Scientist: A tyrosine flanked by glutamates marks this site on Brevibacterium universal stress protein UspA.

The target reads: MTILIGYLPAPEGEAALRAGFAEAKLRSSAAVVINSQRRGSSGAPTEIGEDEIKRIVELGKESDVEVEVLQPDHEDDLPGTLNDLAVEYEAQLIVIGLRKRSAIGKFILGSQAQRILLEAEVPVLTAKA

The starting nanobody reads: AVQLQASGGGFVQPGGSLRLSCAASGFITKRSILGWFRQAPGKEREFVSSIRLEDGSTNYADSVKGRFTISRDNSKNTVYLQMNSLRAEDTATYYCAKLLRSSGPLKPYYWGQGTQVTVSS

The predicted pose of the binder on its target:
């Protein structure tokens, strides 16, 4: 059994990591961190490099959590990609972060997050930055 | 991390046979799907074959059906591609890949190093 964590290099991604690793520790589960990219968008701001991958793995080690980081491509179906990975890794939980609209300071639920919540067949935990 | 180590490529005459191996390690589960892709010079990678580790069910590209056989040894986390009746058009670098389990088309998301297969008289 595992915990899937949706990640991008932003405050909401960091919130998801920390909440997800805390849950994984409590459940004695491994974590699978997903940094998914649109096909053909290599080098986009949401893509993480080797240094960030190493940091994420070390952060998991600090919580006694075994971590694998995956960077799958997706076209327009990030929620479908996460659900496919949840089936493969027998995930008991998906963790995603909420982003904050800087102009008004409110947390928002984007269309990708809404689709994840509606399509997931396992519980989804949302984390606020 | 997932590691995929492909081996078994080589030089062979038309009509000959080769057997490729792909040893997998890391986050591999019984639900994982492994497969083979190939890339000829100047062309895009194309699907060759896949196998579900859970039940051994297979898929093949039409161009190799009846000539190639994919198989698995779950005790070693290894898949094999038996390539028979090889043709010049099978000349390519062959890559082992880990595929997403999907309700739609299978999508590779981890790639191994390639192994060269050259079919020439």
């Amino acid at each position: 059994m595992t915990i899937l964590i949706g990640y991008l290099p932003a405050p909401e991604g960091e919130a998801a990591l920390r909440a997800g690793f805390a849950e994984a520790k409590l459940r004695s589960s491994a974590a699978v961190v997903i940094n998914s990219q649109r096909r053909g968008s290599s080098g986009a701001p949401t893509e993480i490099g080797e240094d960030e991958i190493k940091r994420i793995v070390e952060l998991g080690k600090e919580s006694d959590v075994e971590v694998e980081v995956l960077q799958p491509d997706h076209e327009d179906d990030l929620p479908g990609t996460l659900n496919d990975l949840a089936v493969e890794y027998e995930a008991q939980l998906i963790v995603i972060g909420l982003r904050k609209r800087s102009a008004i300071g409110k947390f928002i639920l984007g269309s990708q997050a809404q689709r994840i919540l509606l399509e997931a067949e396992v519980p989804v935990l949302t984390a606020k930055a | 991390a997932v590691q995929l180590q492909a081996s078994g490529g080589g030089f062979v005459q038309p009509g000959g046979s080769l057997r490729l191996s792909c040893a997998a390690s890391g986050f591999i589960t019984k639900r994982s799907i492994l497969g083979w892709f190939r890339q000829a010079p100047g062309k895009e990678r194309e699907f060759v074959s896949s196998i579900r580790l859970e039940d051994g069910s297979t898929n093949y590209a039409d161009s190799v059906k009846g000539r190639f056989t994919i198989s698995r040894d779950n005790s070693k986390n290894t898949v094999y591609l038996q390539m028979n009746s090889l043709r010049a058009e099978d000349t390519a670098t062959y890559y082992c890949a880990k595929l997403l389990r999907s309700s739609g088309p299978l999508k590779p998301y981890y790639w191994g190093q390639g192994t060269q297969v050259t079919v020439s008289s």

How do they meet?

Colleague: Every structure and effect here comes from computed predictions of the interface, not from measurement. That tyrosine, target Tyr89, ends a helix in an acidic surface with hydrophobic patches. The binder's CDR1 and CDR3 loops surround it, and binder Lys98 forms a salt bridge with neighbouring Glu88.

Scientist: In CDR3, Tyr110 hydrogen-bonds to target Glu68 and touches Leu70. Does the nanobody bind better with Tyr110→Phe?

Colleague: Yes, predicted binding improves, making this mutant the current lead. Phe110 has no steady contact, but binder Val2's backbone bonds to target Glu68, and binder Leu100 reaches target Thr81 and Asp84. The benefit may be indirect.

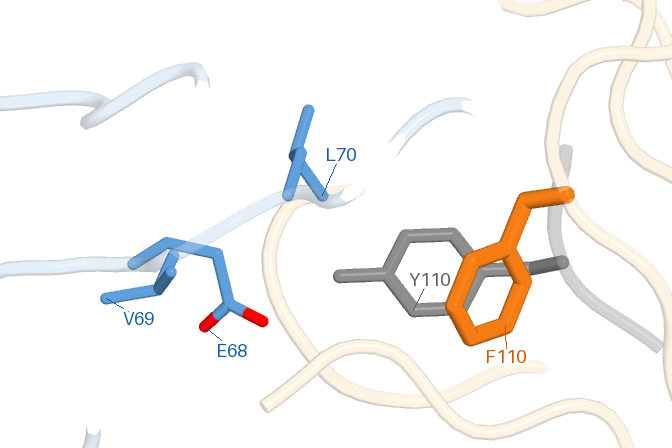
Tyr110→Phe, with the old side chain gray, the new orange, and target Glu68, Val69 and Leu70 blue. The close-ups each come from a single predicted structure, whose polar contacts are dashed; the text follows the consensus of the predictions, so the two can differ.

Scientist: CDR1's Thr29 bonds to target Glu88's backbone and touches Tyr89, while CDR3's Leu99 grazes Glu88. Tell me if Thr29→Tyr with Leu99→His compromises binding.

Colleague: Yes, predicted binding suffers badly, and no reliable pose emerges. The rings may crowd the target helix, but either swap could be responsible.

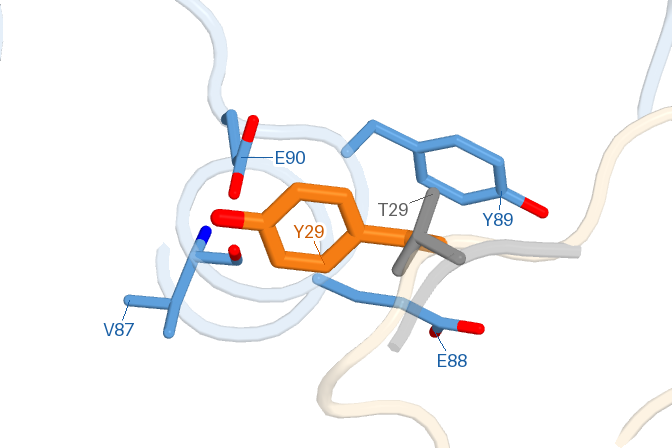
Thr29→Tyr, overlaid on the earlier pose, beside target Glu88 and Tyr89.

Scientist: CDR1's Arg31 touches target Val87 and Glu88 and salt-bridges Glu90; CDR3's Pro105 has no steady contact. Arg31→Lys with Pro105→Ser: keep, cut, or indifferent?

Colleague: Keep; predicted binding improves, and this becomes the current lead. Lys31 touches target Glu88 and Glu90, while Ser105 stays free. The pose shifts: binder Lys30 takes over the salt bridge, Phe27 reaches target Val67, and Leu100 reaches target Leu70, though some backbone hydrogen bonds go. That reseating may explain the gain, which neither swap can claim alone.

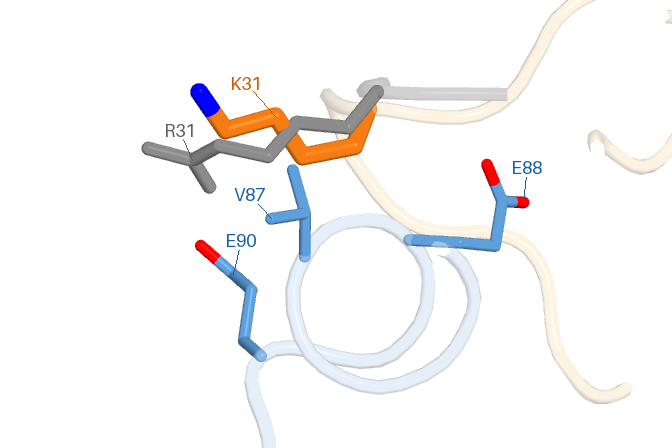
Arg31→Lys beside target Val87, Glu88 and Glu90.

Scientist: CDR1's Phe27 nestles against target Ala30, Val32, Glu66, Val67, Glu68 and Tyr89. Is the Phe27→Arg mutant stronger or weaker than the current lead?

Colleague: Far weaker, by prediction. The binder sits differently, with Arg27 salt-bridging target Asp77 and Asp84 and bonding to Gly80's backbone. Pairing charges apparently cannot replace the ring's packing.

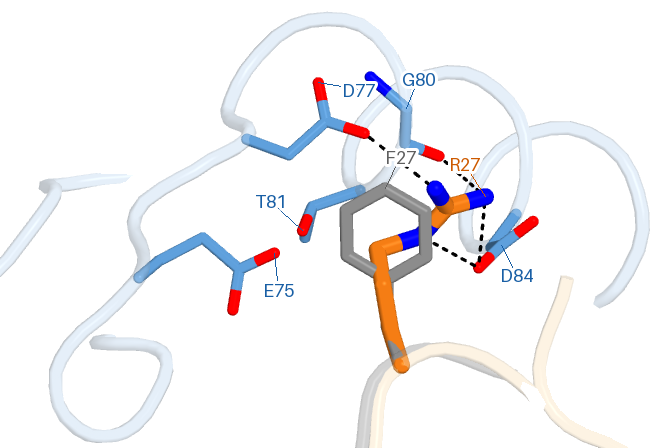
Phe27→Arg near target Asp77, Gly80 and Asp84, with the old binder overlaid on the new pose.

Scientist: Binder Phe110 now rests against target Glu68 and Leu70. Pick the word for the reversal, Phe110→Tyr: stronger or weaker?

Colleague: Neither; predicted binding is about equal, so phenylalanine stays. Tyr110 and binder Ala1's backbone both bond to target Glu68, without evident benefit. The hydroxyl's effect seems to depend on the surrounding pose.

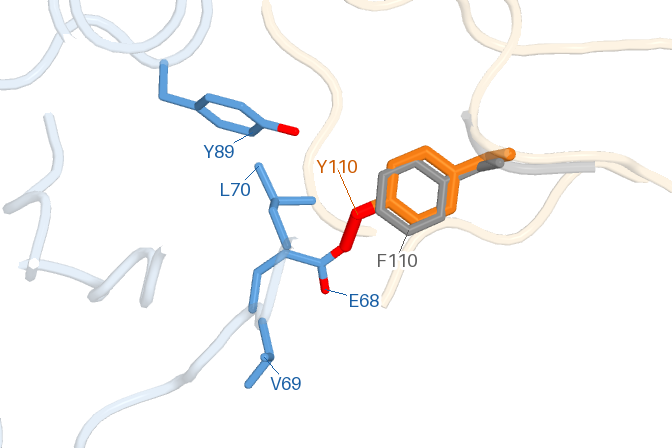
Phe110→Tyr beside target Glu68 and Leu70.

Scientist: In CDR3, Ser103 bonds to target Asp73, His74 and Thr81, while Tyr109 touches target Leu70 and bonds to Gln71's backbone. Does Ser103→Gly with Tyr109→Gln tighten or loosen the complex?

Colleague: It greatly loosens the modelled complex. Gly103 holds nothing steadily, Gln109 only brushes target Pro72 and Asp73, and binder Leu100 leaves target Leu70 and Tyr89. Lost hydrogen bonds and lost packing could both contribute.

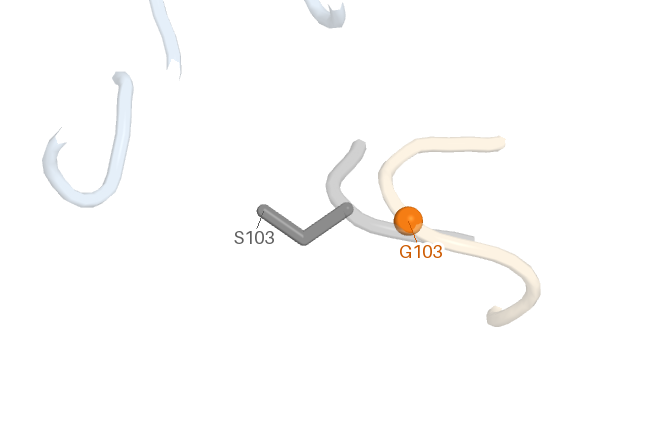
Ser103→Gly, with the old binder overlaid on the new pose and no target residue close enough to draw.

Scientist: Back at binder Phe27, lying against the target's strands, is binding better with Phe27→Pro?

Colleague: No, it is predicted to be worse. The pose changes, putting Pro27 against target Val87 and Glu88. Proline probably cannot fill the ring's place, and it restricts the backbone.

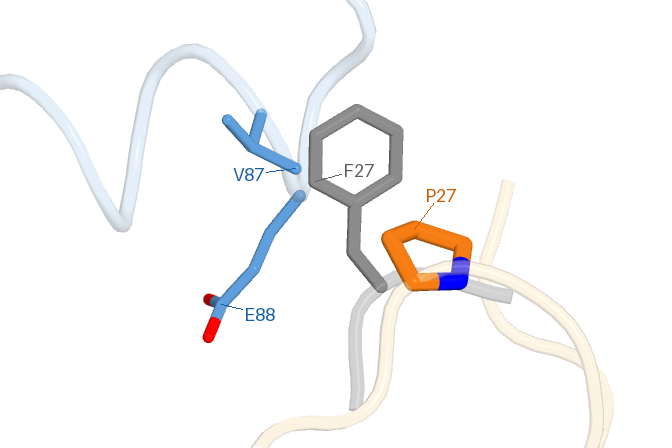
Phe27→Pro near target Val87 and Glu88, with the old binder overlaid on the new pose.

Scientist: Binder Tyr109 and Phe110 share target Leu70. Tell me if Tyr109→Trp with Phe110→Glu compromises binding.

Colleague: Yes, severely in the prediction, which finds no convincing pose. Tryptophan may be too bulky, or glutamate may repel target Glu68; this mutant cannot separate the two.

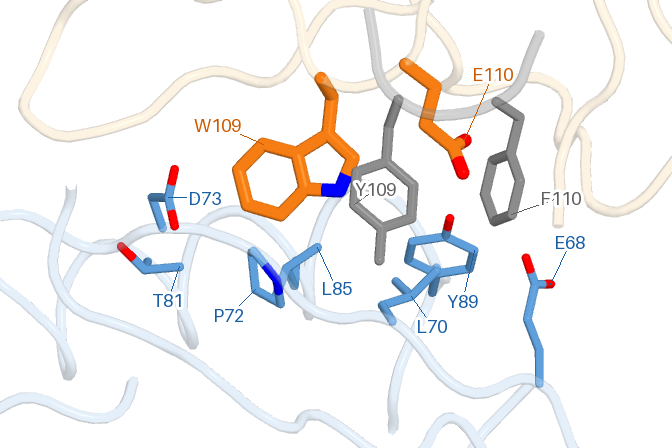
Tyr109→Trp and Phe110→Glu with target Glu68, Leu70, Leu85 and Tyr89.

Scientist: Give me a call on Phe110→Met, replacing the ring beside target Glu68 and Leu70: keep, cut, or indifferent?

Colleague: Cut; predicted binding worsens. Met110 retains target Leu70, but binder Leu100 trades target Leu70 and Tyr89 for Asp84, and binder Lys30 loses its salt bridge. The cost may lie in those wider changes.

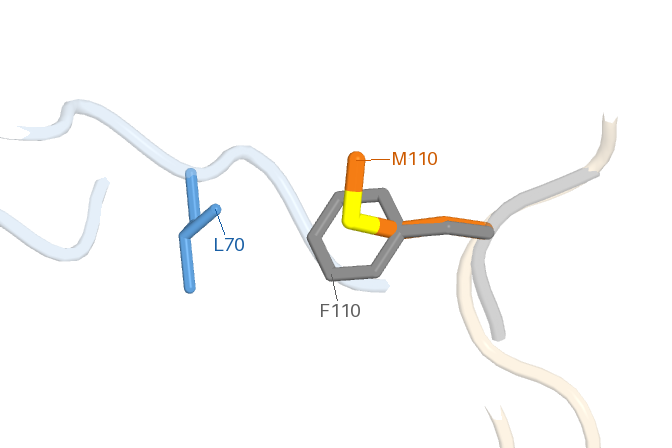
Phe110→Met beside target Leu70, with the old binder overlaid on the new pose.

Scientist: Binder Phe27 covers the strand patch, and CDR3's Leu100 touches target Leu70, Glu88 and Tyr89. Is Phe27→Val with Leu100→Ile stronger or weaker than the current lead?

Colleague: Much weaker, as computed, with no dependable pose. Valine may underfill the patch, and isoleucine's branching may fit poorly, but neither effect is isolated.

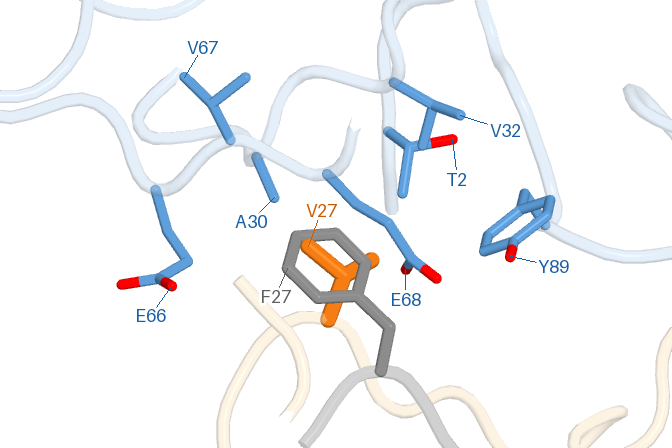
Phe27→Val with target Ala30, Val32, Val67 and Tyr89.

Scientist: Phe110→Arg puts a positive charge where the ring meets target Glu68 and Leu70. Which word fits, stronger or weaker?

Colleague: Neither; predicted binding is about level, and the current lead stays. Arg110 bonds to target Val69's backbone, while binder Leu100 loses target Tyr89. The new bond may offset lost packing.

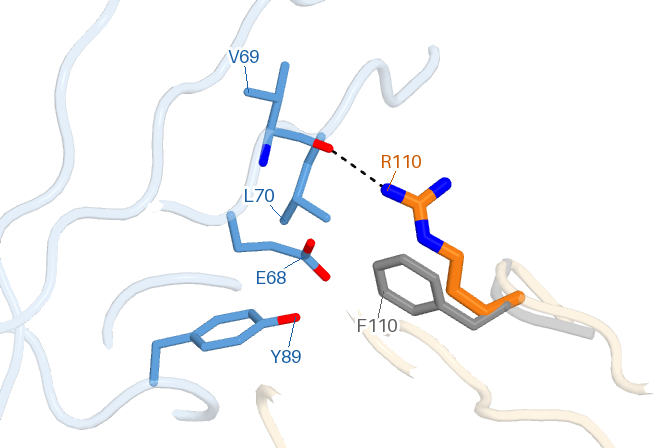
Phe110→Arg beside target Glu68, Val69 and Leu70.

Scientist: Binder Phe27 touches target Glu66 and Glu68 as well as the valines. Does Phe27→Lys tighten or loosen the complex?

Colleague: The modelled complex loosens sharply, with no clear pose. Despite the nearby acids, a flexible, charged chain seems a poor substitute for a flat hydrophobic ring.

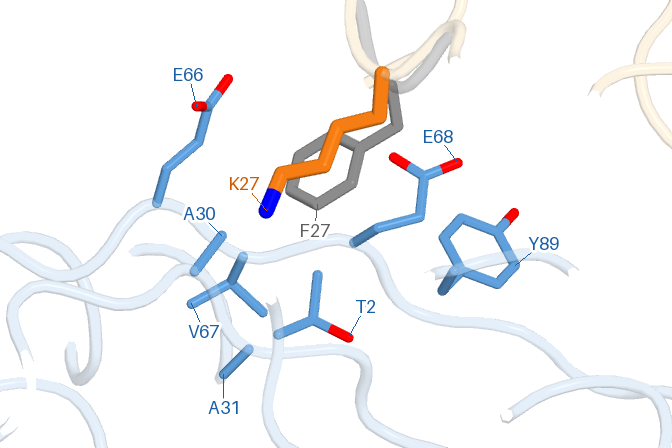
Phe27→Lys, overlaid on the earlier pose, near target Glu66, Glu68 and Tyr89.

Scientist: CDR3's Arg101 leans on target Asp84, away from binder Phe27's strand patch. Does Phe27→Val with Arg101→Tyr bind better?

Colleague: No, far worse by prediction, and its placement is uncertain. Valine again looks suspect, although removing a positive charge beside aspartate could also hurt.

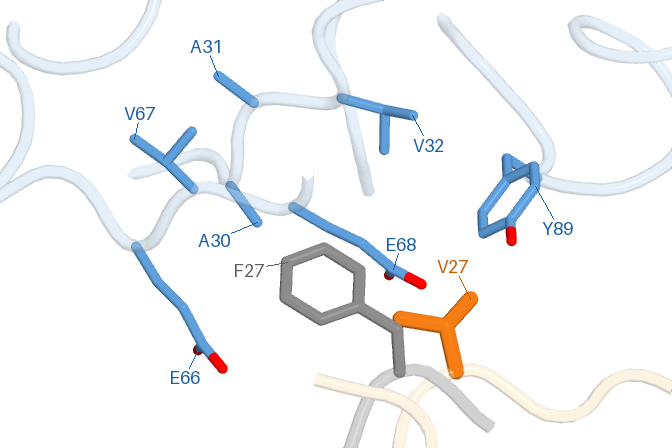
Phe27→Val with target Ala30, Val32, Glu68 and Tyr89.

Scientist: Thr58 in CDR2 has no lasting target contact. Tell me if Thr58→Ser compromises binding.

Colleague: It doesn't; predicted binding strengthens, and this becomes the current lead. Ser58 also makes no steady contact. Binder Thr29 gains target Tyr89, and binder Phe110 loses target Glu68, but these contacts don't explain the improvement.

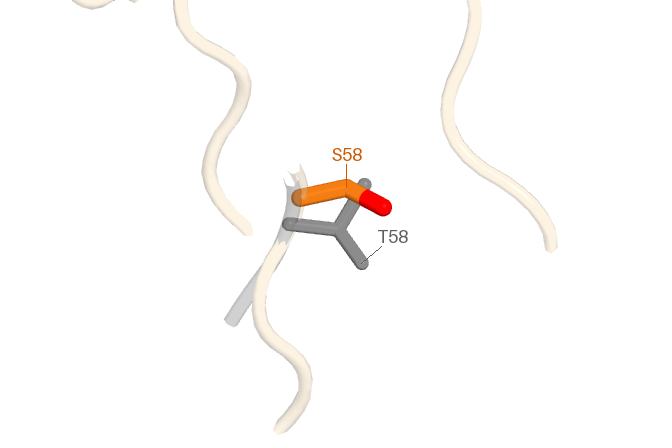
Thr58→Ser, with no target residue close enough to draw.

Scientist: Binder Ser103 now bonds to target His74, Asp77, Thr81 and Asp84, and binder Tyr109 still holds target Leu70 and Gln71. Ser103→Tyr with Tyr109→Asp: keep, cut, or indifferent?

Colleague: Cut; predicted binding falls steeply, leaving no trustworthy pose. Tyrosine may overfill serine's polar niche, while aspartate offers little to the target's leucine.

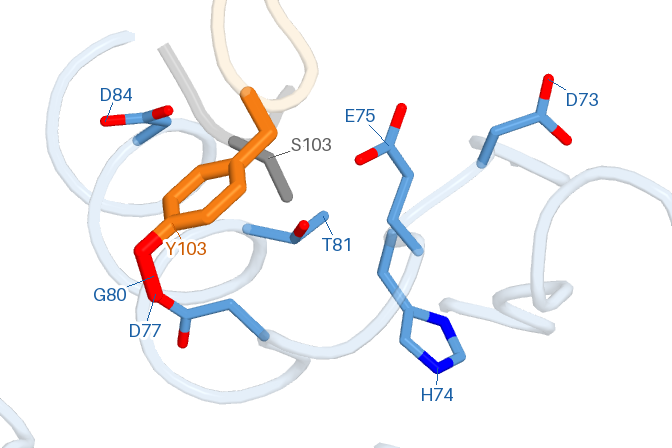
Ser103→Tyr with target His74, Asp77, Thr81 and Asp84.

Scientist: Phe27→Tyr adds just a hydroxyl to the ring against target Ala30, Val32 and Val67. Stronger or weaker than the current lead?

Colleague: Far weaker in the prediction, without a settled pose. The patch probably lacks room or a partner for the hydroxyl, so being aromatic seems insufficient.

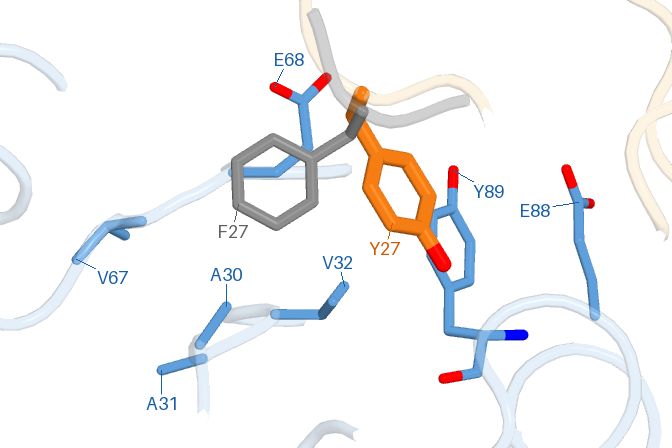
Phe27→Tyr, overlaid on the earlier pose, near target Ala30, Val32 and Val67.

Scientist: Binder Ser103 sits in its hydrogen-bonded niche, and Phe110 touches target Leu70. Pick the word for Ser103→Leu with Phe110→Gln: stronger or weaker?

Colleague: Weaker, by a wide predicted margin, and no credible pose appears. Leucine adds bulk and removes serine's hydroxyl, a plausible cause, though glutamine may contribute.

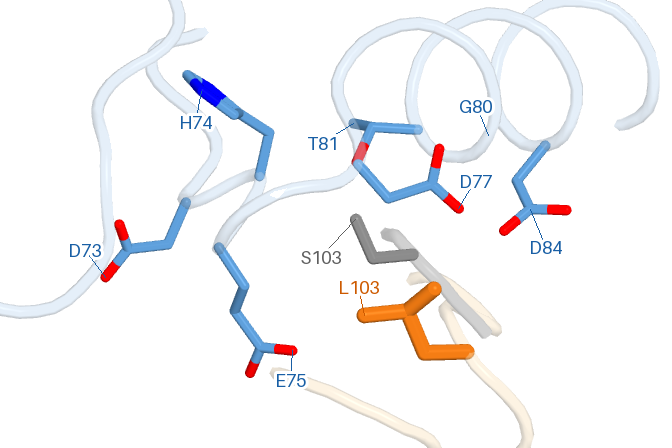
Ser103→Leu with target His74, Asp77, Thr81 and Asp84.

Scientist: Does Tyr109→Asp alone, replacing the ring on target Leu70 and Gln71, tighten or loosen the complex?

Colleague: It loosens the modelled complex greatly. Asp109 merely skims target Leu70, binder Leu100 loses target Leu70 and Tyr89, and binder Ser103 loses its backbone bond to target Thr81. The tyrosine likely braces CDR3, which a short acid facing an acidic surface would do poorly.

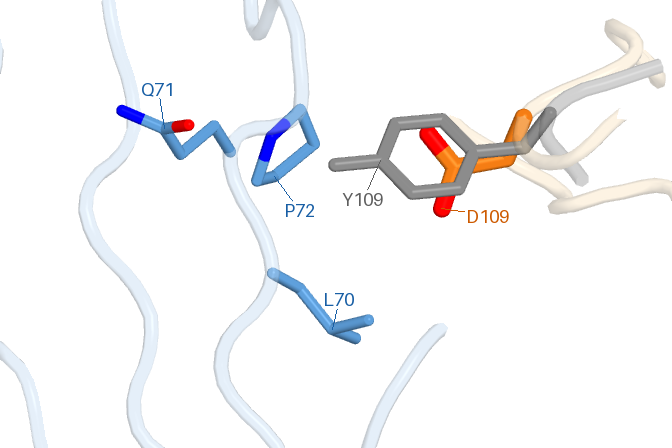
Tyr109→Asp beside target Leu70, Gln71 and Pro72.

Scientist: Which design comes out best overall?

Colleague: The one carrying Arg31→Lys, Thr58→Ser, Pro105→Ser and Tyr110→Phe. It is predicted to bind far better than the start, with moderate confidence in its interface.

Its sequence is: AVQLQASGGGFVQPGGSLRLSCAASGFITKKSILGWFRQAPGKEREFVSSIRLEDGSSNYADSVKGRFTISRDNSKNTVYLQMNSLRAEDTATYYCAKLLRSSGSLKPYFWGQGTQVTVSS

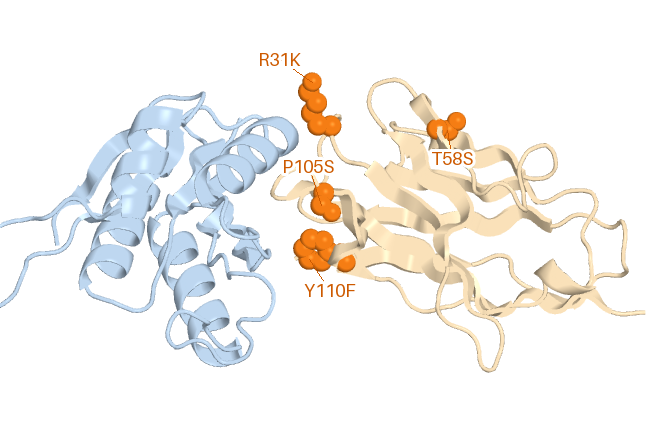
The final complex, with the target pale blue, the binder pale orange, and side chains that differ from the start as orange spheres.

Scientist: So what does this target want from a binder?

Colleague: The predictions favor hydrophobic packing bordered by polar contacts. They prefer phenylalanine at binder position 27, against the target's strands and Tyr89, and tyrosine at 109, on target Leu70 and Gln71. Binder Leu100 adds packing, and small, polar Ser103 supplies hydrogen bonds, though both are changed only in paired swaps. Binder Lys30 and Lys98 pair with target Glu90 and Glu88, suggesting that positive charge suits that edge. Binder position 110 is more forgiving: in the shifted pose, phenylalanine, tyrosine and arginine fare alike, while methionine does worse.

The predictions argue against charge, proline or even an added hydroxyl at binder position 27, aspartate at 109, and probably bulk at 103. Acidic as this target is, they do not favor giving up a well-fitted ring to gain salt bridges.